# Side-chain swaps in a minibinder against protease inhibitor Inh

The starting design was a helical, 63-residue minibinder set against a loop-rich patch of protease inhibitor Inh from Variibacter gotjawalensis. All structures and binding outcomes here were computed, and none was checked by experiment.

Target sequence: MRFRYVIPALILLTACGESTMGRFTTPATPTAQPVASQDMTGRWTFSAVSGASCAMNFTSQGAEGSIKPEGGCPGEMYKSRQFIFDASGLIIRDHTAAPLAQLRSAGSNRFEGQAGAQAVSLSR

Starting binder: QEVELFKRFLMREKGMEEEEAEILAEAFLGAYKAGIYRAADYGPEMQAMPEYYLEFLEELKNQ

Backbone model:
Amino acid sequence: MRFRYVIPALILLTACGESTMGRFTTPATPTAQPVASQDMTGRWTFSAVSGASCAMNFTSQGAEGSIKPEGGCPGEMYKSRQFIFDASGLIIRDHTAAPLAQLRSAGSNRFEGQAGAQAVSLSR
Amino acid sequence: QEVELFKRFLMREKGMEEEEAEILAEAFLGAYKAGIYRAADYGPEMQAMPEYYLEFLEELKNQ
Repeated sequence: MRFRYVIPALILLTACGESTMGRFTTPATPTAQPVASQDMTGRWTFSAVSGASCAMNFTSQGAEGSIKPEGGCPGEMYKSRQFIFDASGLIIRDHTAAPLAQLRSAGSNRFEGQAGAQAVSLSR
Repeated sequence: QEVELFKRFLMREKGMEEEEAEILAEAFLGAYKAGIYRAADYGPEMQAMPEYYLEFLEELKNQ
């Protein structure tokens, strides 16, 4: 009457189905994958749907790098100091690595996304 | 110069961390001196800067 303790071992044995599954994929431990990125180095224009805009100077160090905003960046975007490409796209971050905006590619020289609730774009 | 002095004022009188004070001082004075500062464009931290800047100028005048 104490067979409840045997059931957990059966779950572990499910992974042993590997012999018949030489032709099926199991959920593997997440493996780091290359993320889509591009060289961002240069001067970009950041624009908010409100009509406010500013220039931001990007410097790439691989799939991440630094930002130096020029004056007039709206909302919290004057805090922009870092960026990274991840599975979500281009993430702009402040000096503490807190996210400020998330954008996706809309062409080789254009990104579109959101900063908080506001629609934004980055282009050159 | 004025950006550094205002940064130091923010650190001393408002208890701001150095990097935060630098970011706000540079952003505010950059926009204000260029005549493009509009409080409606910003969040609370930047919206406080005009008042802090007036306090800073008052302190300089009294030194």

The binder's Ile23, Leu24 and Ala27 (helix 2), Tyr42 (the following loop) and Met46 (helix 3) gathered around target Tyr78. Ile23 also reached target Lys79 and His95, with Glu19 leaning on the same histidine. Binder Asp41 shared a backbone hydrogen bond with target Gly75, and Glu45 formed a salt bridge with Lys79 while lying near the target's like-charged Glu76.

Each mutant was built on and compared with the baseline, the best design up to that point. Every residue mentioned with a number above 63 belongs to the target.

## Helix 2 against Tyr78 and His95

With Ile23→Val, the binder's predicted hold on the target loosened sharply. Isoleucine had spanned target Tyr78, Lys79 and His95, whereas the mutant could not be placed reliably. Valine is one carbon smaller and probably filled this space less well.

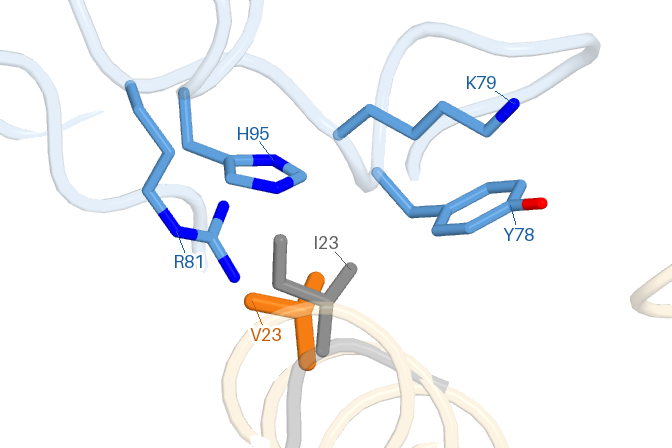
Ile23→Val laid onto the earlier pose near Tyr78, Lys79 and His95, with the old side chain gray, the new one orange and target residues blue. Only one of the repeated predictions is pictured each time, with dashes for its possible hydrogen bonds; only those that persist from model to model count as bonds in the text.

With Glu26→Gln, the binder was expected to bind less tightly. Either side chain at this helix 2 position only grazed target Arg81. Removing the negative charge may have weakened an attraction that needed no close contact.

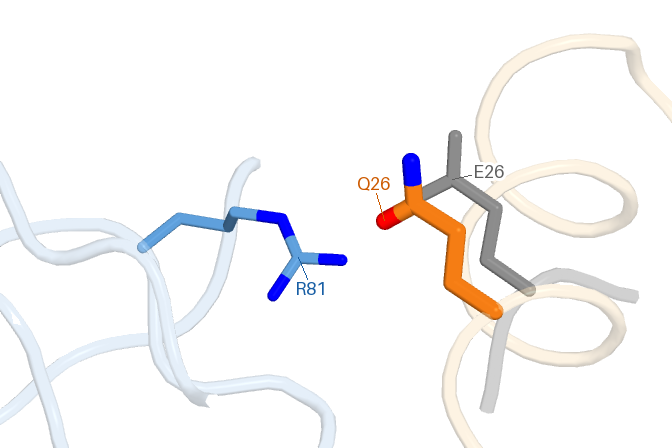
Glu26→Gln beside target Arg81.

Predicted binding, given Glu19→His/Ile23→Asp, dropped. Both original residues had rested against target His95, and the mutant had no dependable placement. A carboxylate in the nonpolar space beside Tyr78 was a plausible cause, though the swaps were not separated.

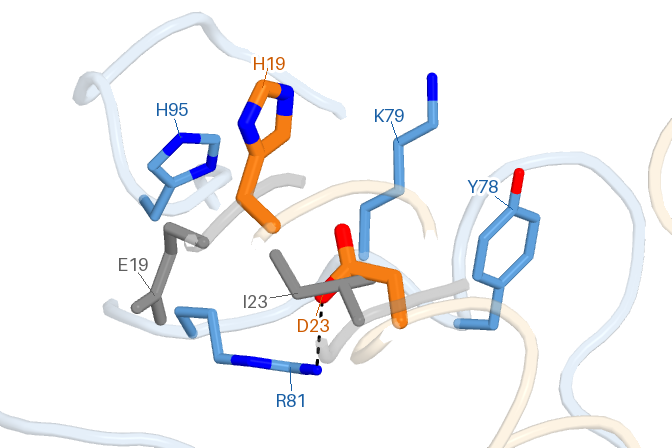
Glu19→His/Ile23→Asp with target Tyr78, Lys79, Arg81 and His95.

Next came Leu24→Tyr, which lowered the computed affinity relative to the baseline. Leucine had fitted against target Tyr78, but with tyrosine the binding arrangement became uncertain. The larger, rigid ring may have been hard to accommodate.

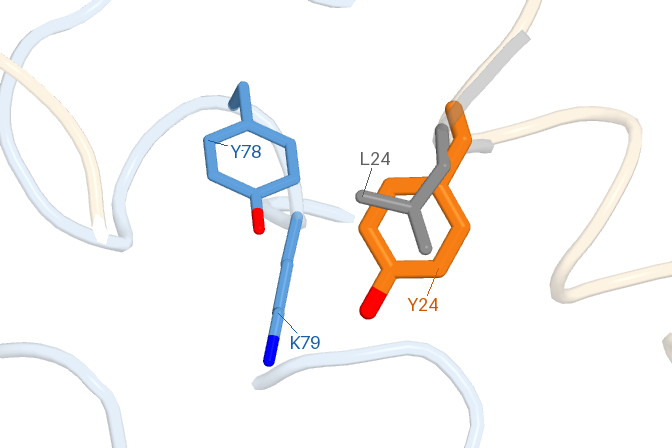
Leu24→Tyr near target Tyr78 and Lys79.

With Glu19→Ile/Glu20→Asp, the modelled hold tightened, and this mutant became the baseline. Ile19 lay against target His95 as glutamate had, while Asp20 brushed that ring where Glu20 had made no lasting contact. A nonpolar side chain may have suited the histidine's flat face better, but the gain belonged to the pair.

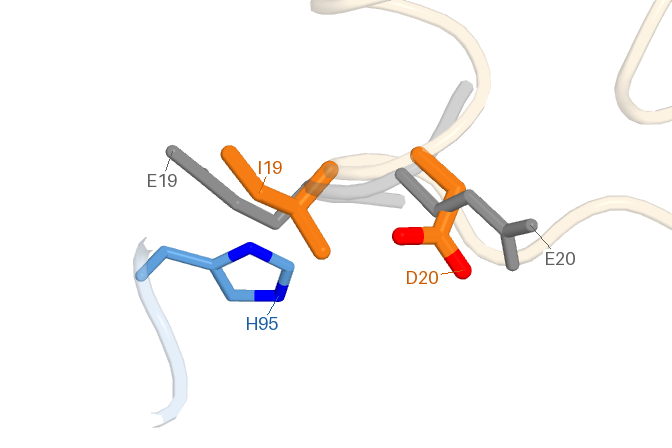
Glu19→Ile/Glu20→Asp beside target His95.

With Asp20→Asn/Ala27→Lys, the binder was expected to bind much less tightly. Asp20 had only skimmed target His95, while Ala27 had sat directly against Tyr78. The mutant found no convincing fit, perhaps because a long, charged lysine could not occupy a methyl group's space, although Asn20 may have contributed.

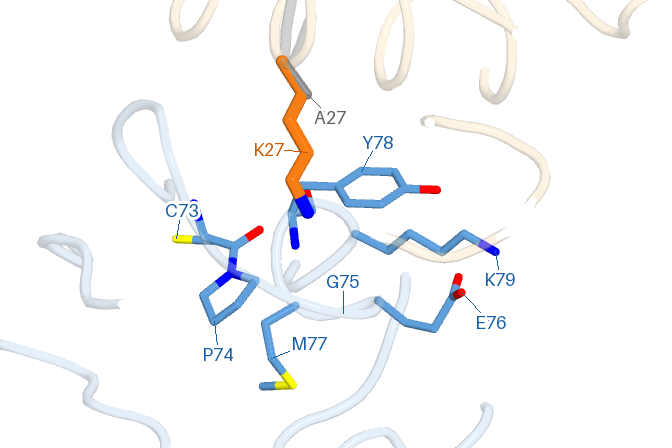
Ala27→Lys laid onto the earlier pose, alongside target Cys73 through Lys79.

Computed binding, given Ile19→Arg, dropped steeply. Arginine still lay against target His95, so no lost contact explained the result. Its flexible, charged side chain may have covered the ring less well than compact isoleucine.

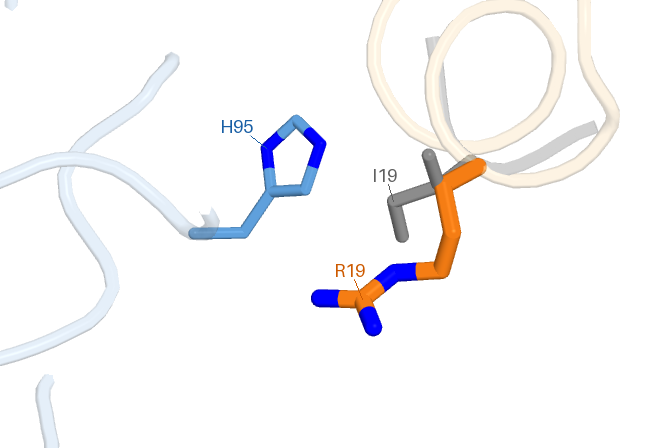
Ile19→Arg against target His95.

## The end of helix 2 and the adjoining loop

The next swap, Ala34→Lys, raised the predicted affinity and was carried forward. Alanine, late in helix 2, had made no consistent contact, whereas lysine reached target Glu70 in a salt bridge. Binder Glu26 also gained a salt bridge with target Arg81, suggesting that complementary charges steadied the helix.

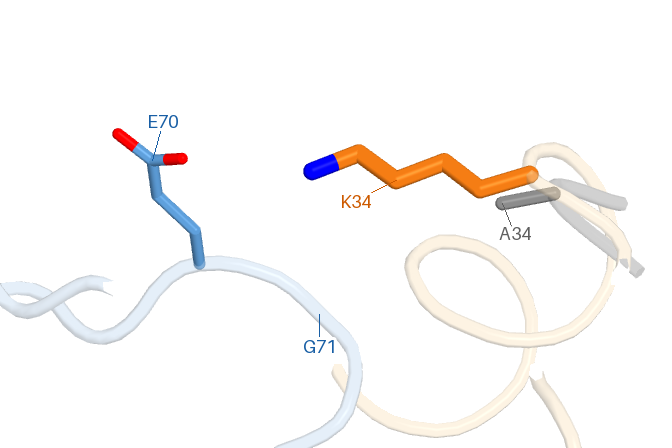
Ala34→Lys near target Glu70 and Gly71.

With Glu26→Tyr/Ile36→Glu, the modelled hold loosened greatly. Glu26 had paired with target Arg81, and Ile36 in the loop had rested on Gly72. The mutant's position was unresolved. Losing one charge or introducing the other could each have hurt.

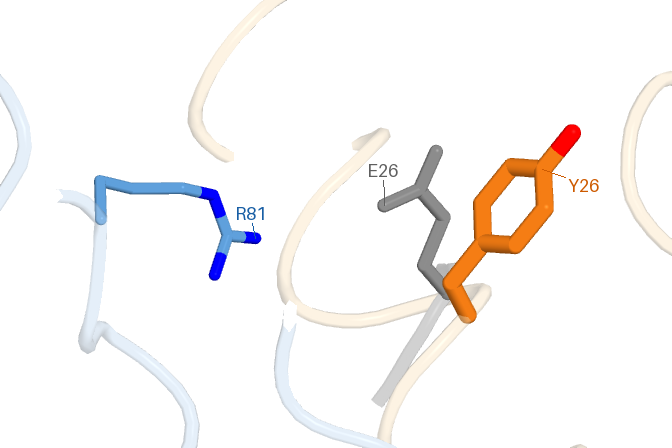
Glu26→Tyr beside target Arg81.

With Tyr42→Phe, the binder was expected to bind far less tightly. Without its hydroxyl, this loop residue traded contact with target Tyr78 for Gly72. Ile36 lost its own contact with Gly72, and the Glu26 bridge to Arg81 disappeared, so a small chemical change seemed to unsettle a wide area.

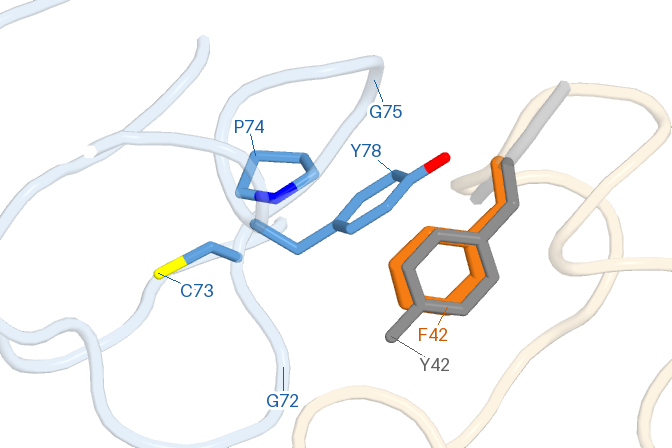
Tyr42→Phe among target Gly72, Pro74, Gly75 and Tyr78.

## The His95 and Gly75 flanks

Predicted binding, given Ile19→Arg/Gly43→Pro, dropped. Arg19 kept the contact with target His95 but brought positive charge close to Arg81. In the loop, Gly43 had scarcely met Glu76, while proline nestled against Gly75 and Tyr78. Lys34 also gained a hydrogen bond to the Glu70 backbone. Since arginine alone had hurt on an earlier baseline, it probably outweighed any benefit from these additions.

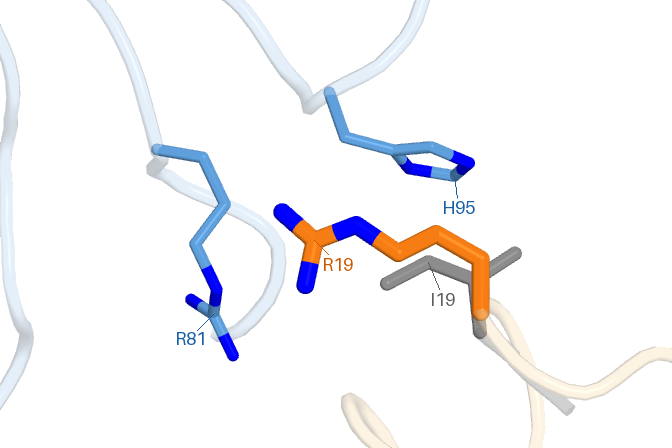
Ile19→Arg with target Arg81 and His95.

Ile19→Leu followed, and it lowered the computed affinity substantially. Leucine still touched target His95, so the contacts offered no explanation. The two side chains are isomers, which suggested that branching mattered here as well as nonpolar character.

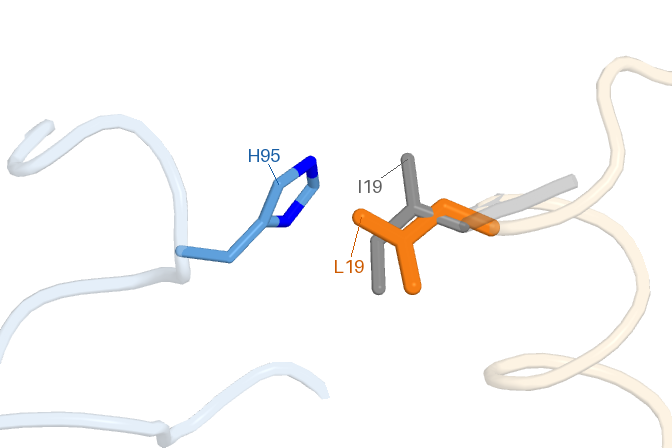
Ile19→Leu against target His95.

With Ile23→Val, now on the updated baseline, the predicted hold loosened. This time the mutant could be placed, and valine kept target Tyr78 and Lys79 but fell short of His95. That fitted the idea that this position needed isoleucine's extra bulk.

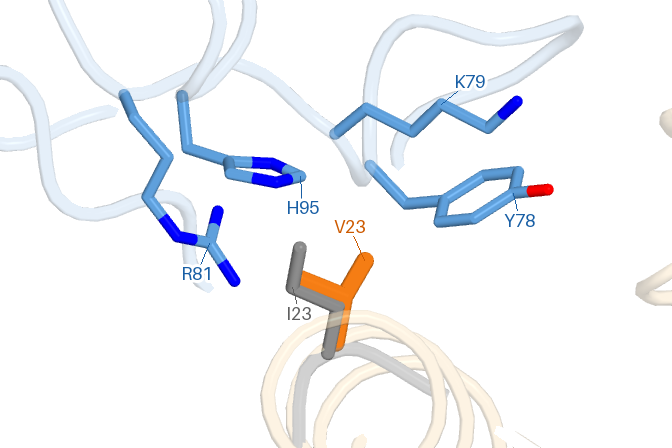
Ile23→Val among target Tyr78, Lys79, Arg81 and His95.

With Gly43→His, the binder was expected to bind much less tightly. Where glycine had only grazed target Glu76, histidine pressed against it and made a backbone hydrogen bond with Gly75. However, Tyr42 moved from Tyr78 to Gly72, Ile36 lost Gly72, and Ile23 lost Lys79. The local gains apparently came at the expense of more useful packing.

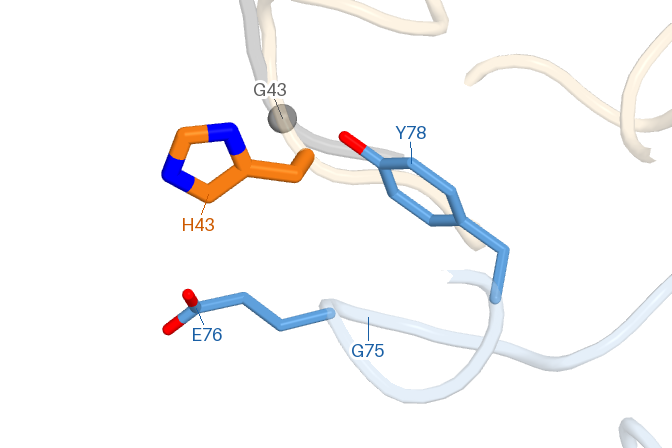
Gly43→His near target Gly75, Glu76 and Tyr78.

## Around target Gly71 and Gly72

Modelled binding, given Ile36→Thr, rose, and the swap joined the baseline. Isoleucine had rested on target Gly72, while threonine made no persistent contact. Instead, Ala27 formed a backbone hydrogen bond with Gly72, and Tyr42 both settled against that glycine and hydrogen-bonded to its backbone. The salt bridges from Glu26 to Arg81 and Lys34 to Glu70 were lost. The smaller residue may have let its neighbours approach the exposed glycine backbone, which seemed to repay those losses.

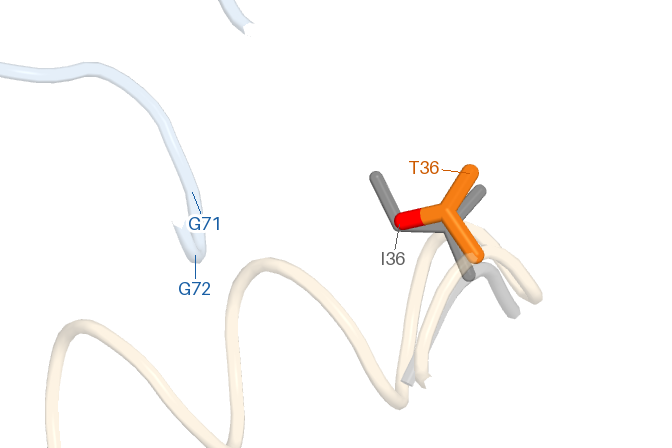
Ile36→Thr beside target Gly71 and Gly72.

The next mutant, Ala31→Asn, had a predicted affinity far below the baseline. This helix 2 alanine had lightly touched target Gly71 and Gly72, and with asparagine no trustworthy arrangement emerged. The bulkier amide probably crowded the approach to the target loop.

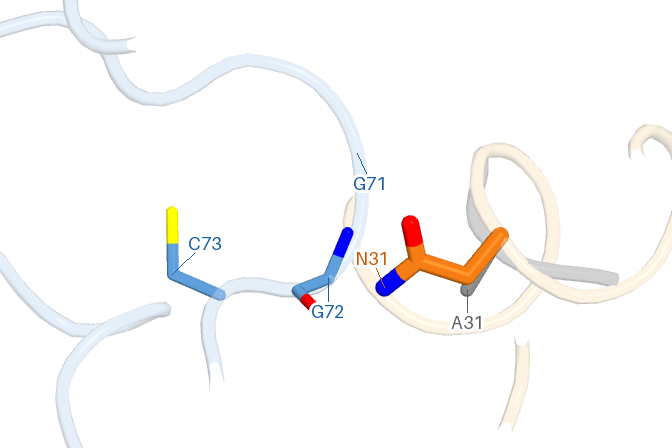
Ala31→Asn laid onto the earlier pose near target Gly71, Gly72 and Cys73.

## The helix 2 face and its surroundings

With Leu24→Gln/Lys34→Leu, the computed hold loosened sharply. Gln24 preserved the packing against target Tyr78 and added a hydrogen bond to it, while Leu34 gave up lysine's faint contact with Glu70 and Gly71. Ala27 and Tyr42 lost their interactions with Gly72. That loss may have outweighed the new bond, but it could not be assigned to either swap.

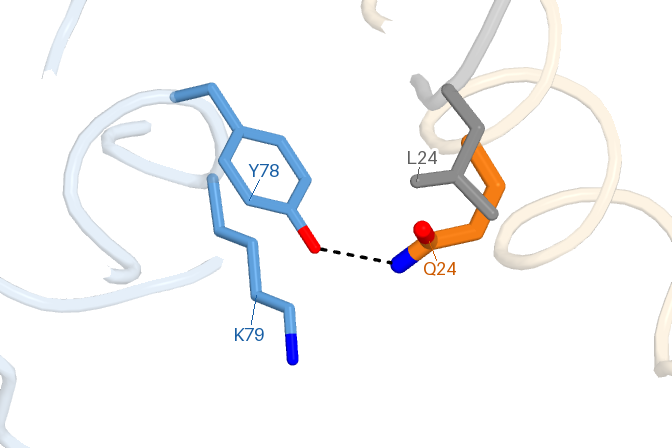
Leu24→Gln near target Tyr78 and Lys79.

With Glu17→Asp/Pro50→Asp, the binder was expected to bind far less tightly. Neither position 17, in a loop, nor position 50, in helix 3, engaged the target before or after. Yet Ala27 and Tyr42 lost their hydrogen bonds to target Gly72, even as Ile23 picked up His95. An indirect change in the binder's shape was one possible cause.

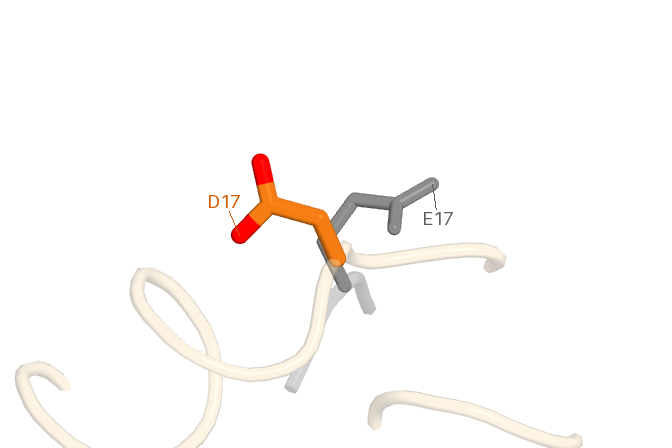
Glu17→Asp, with no target residue near enough to draw.

Predicted binding, given Ile19→Tyr/Ala31→Ser, dropped steeply. Tyr19 stayed against target His95 and added a hydrogen bond to it, while Ser31, like alanine, only skimmed Gly71 and Gly72. Packing was lost between Ile23 and Lys79 and between Tyr42 and Gly72, although Glu45 no longer sat near like-charged Glu76. The lost packing may have dominated, with neither swap singled out.

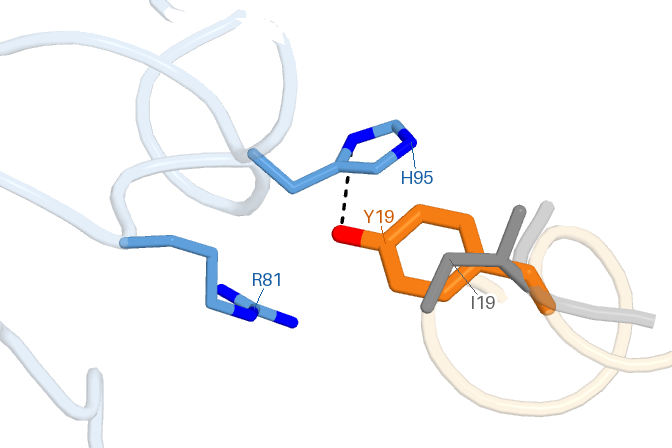
Ile19→Tyr with target Arg81 and His95.

## The interface as a whole

The best design carried Glu19→Ile/Glu20→Asp/Ala34→Lys/Ile36→Thr. Its predicted binding was far better than that of the starting design, and its interface was modelled with confidence.

Final binder: QEVELFKRFLMREKGMEEIDAEILAEAFLGAYKKGTYRAADYGPEMQAMPEYYLEFLEELKNQ

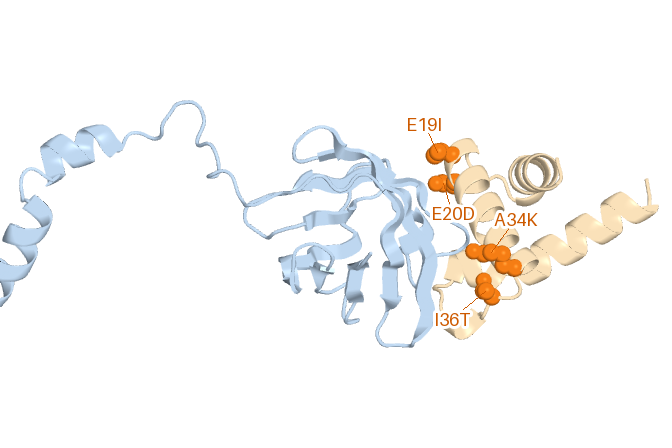
The final complex, with the target pale blue, the binder pale orange and side chains changed from the start as orange spheres.

The predictions favored a snug, largely nonpolar cradle for target Tyr78, built from binder Ile23, Leu24, a small Ala27, Tyr42 and Met46. Beside it, isoleucine at position 19 suited target His95 better than leucine or arginine did. Asp41 held the backbone of target Gly75 and Glu45 paired with Lys79, although these binder residues, like Met46, were never varied.

They also favored close access to the backbone of target Gly72, with hydrogen bonds from Ala27 and Tyr42, alanine at 31 and threonine rather than isoleucine at 36. Glutamate at 26 and lysine at 34 were each preferred when tested singly, though their salt bridges did not persist in the final model.

The predictions disfavored shortening Ile23, enlarging Leu24 or Ala31, removing the Tyr42 hydroxyl and putting histidine at 43. Lysine at 27 was suspect too, though tried only in a pair. An added hydrogen bond did not improve predicted binding when existing contacts around target Tyr78 or Gly72 were lost along with it.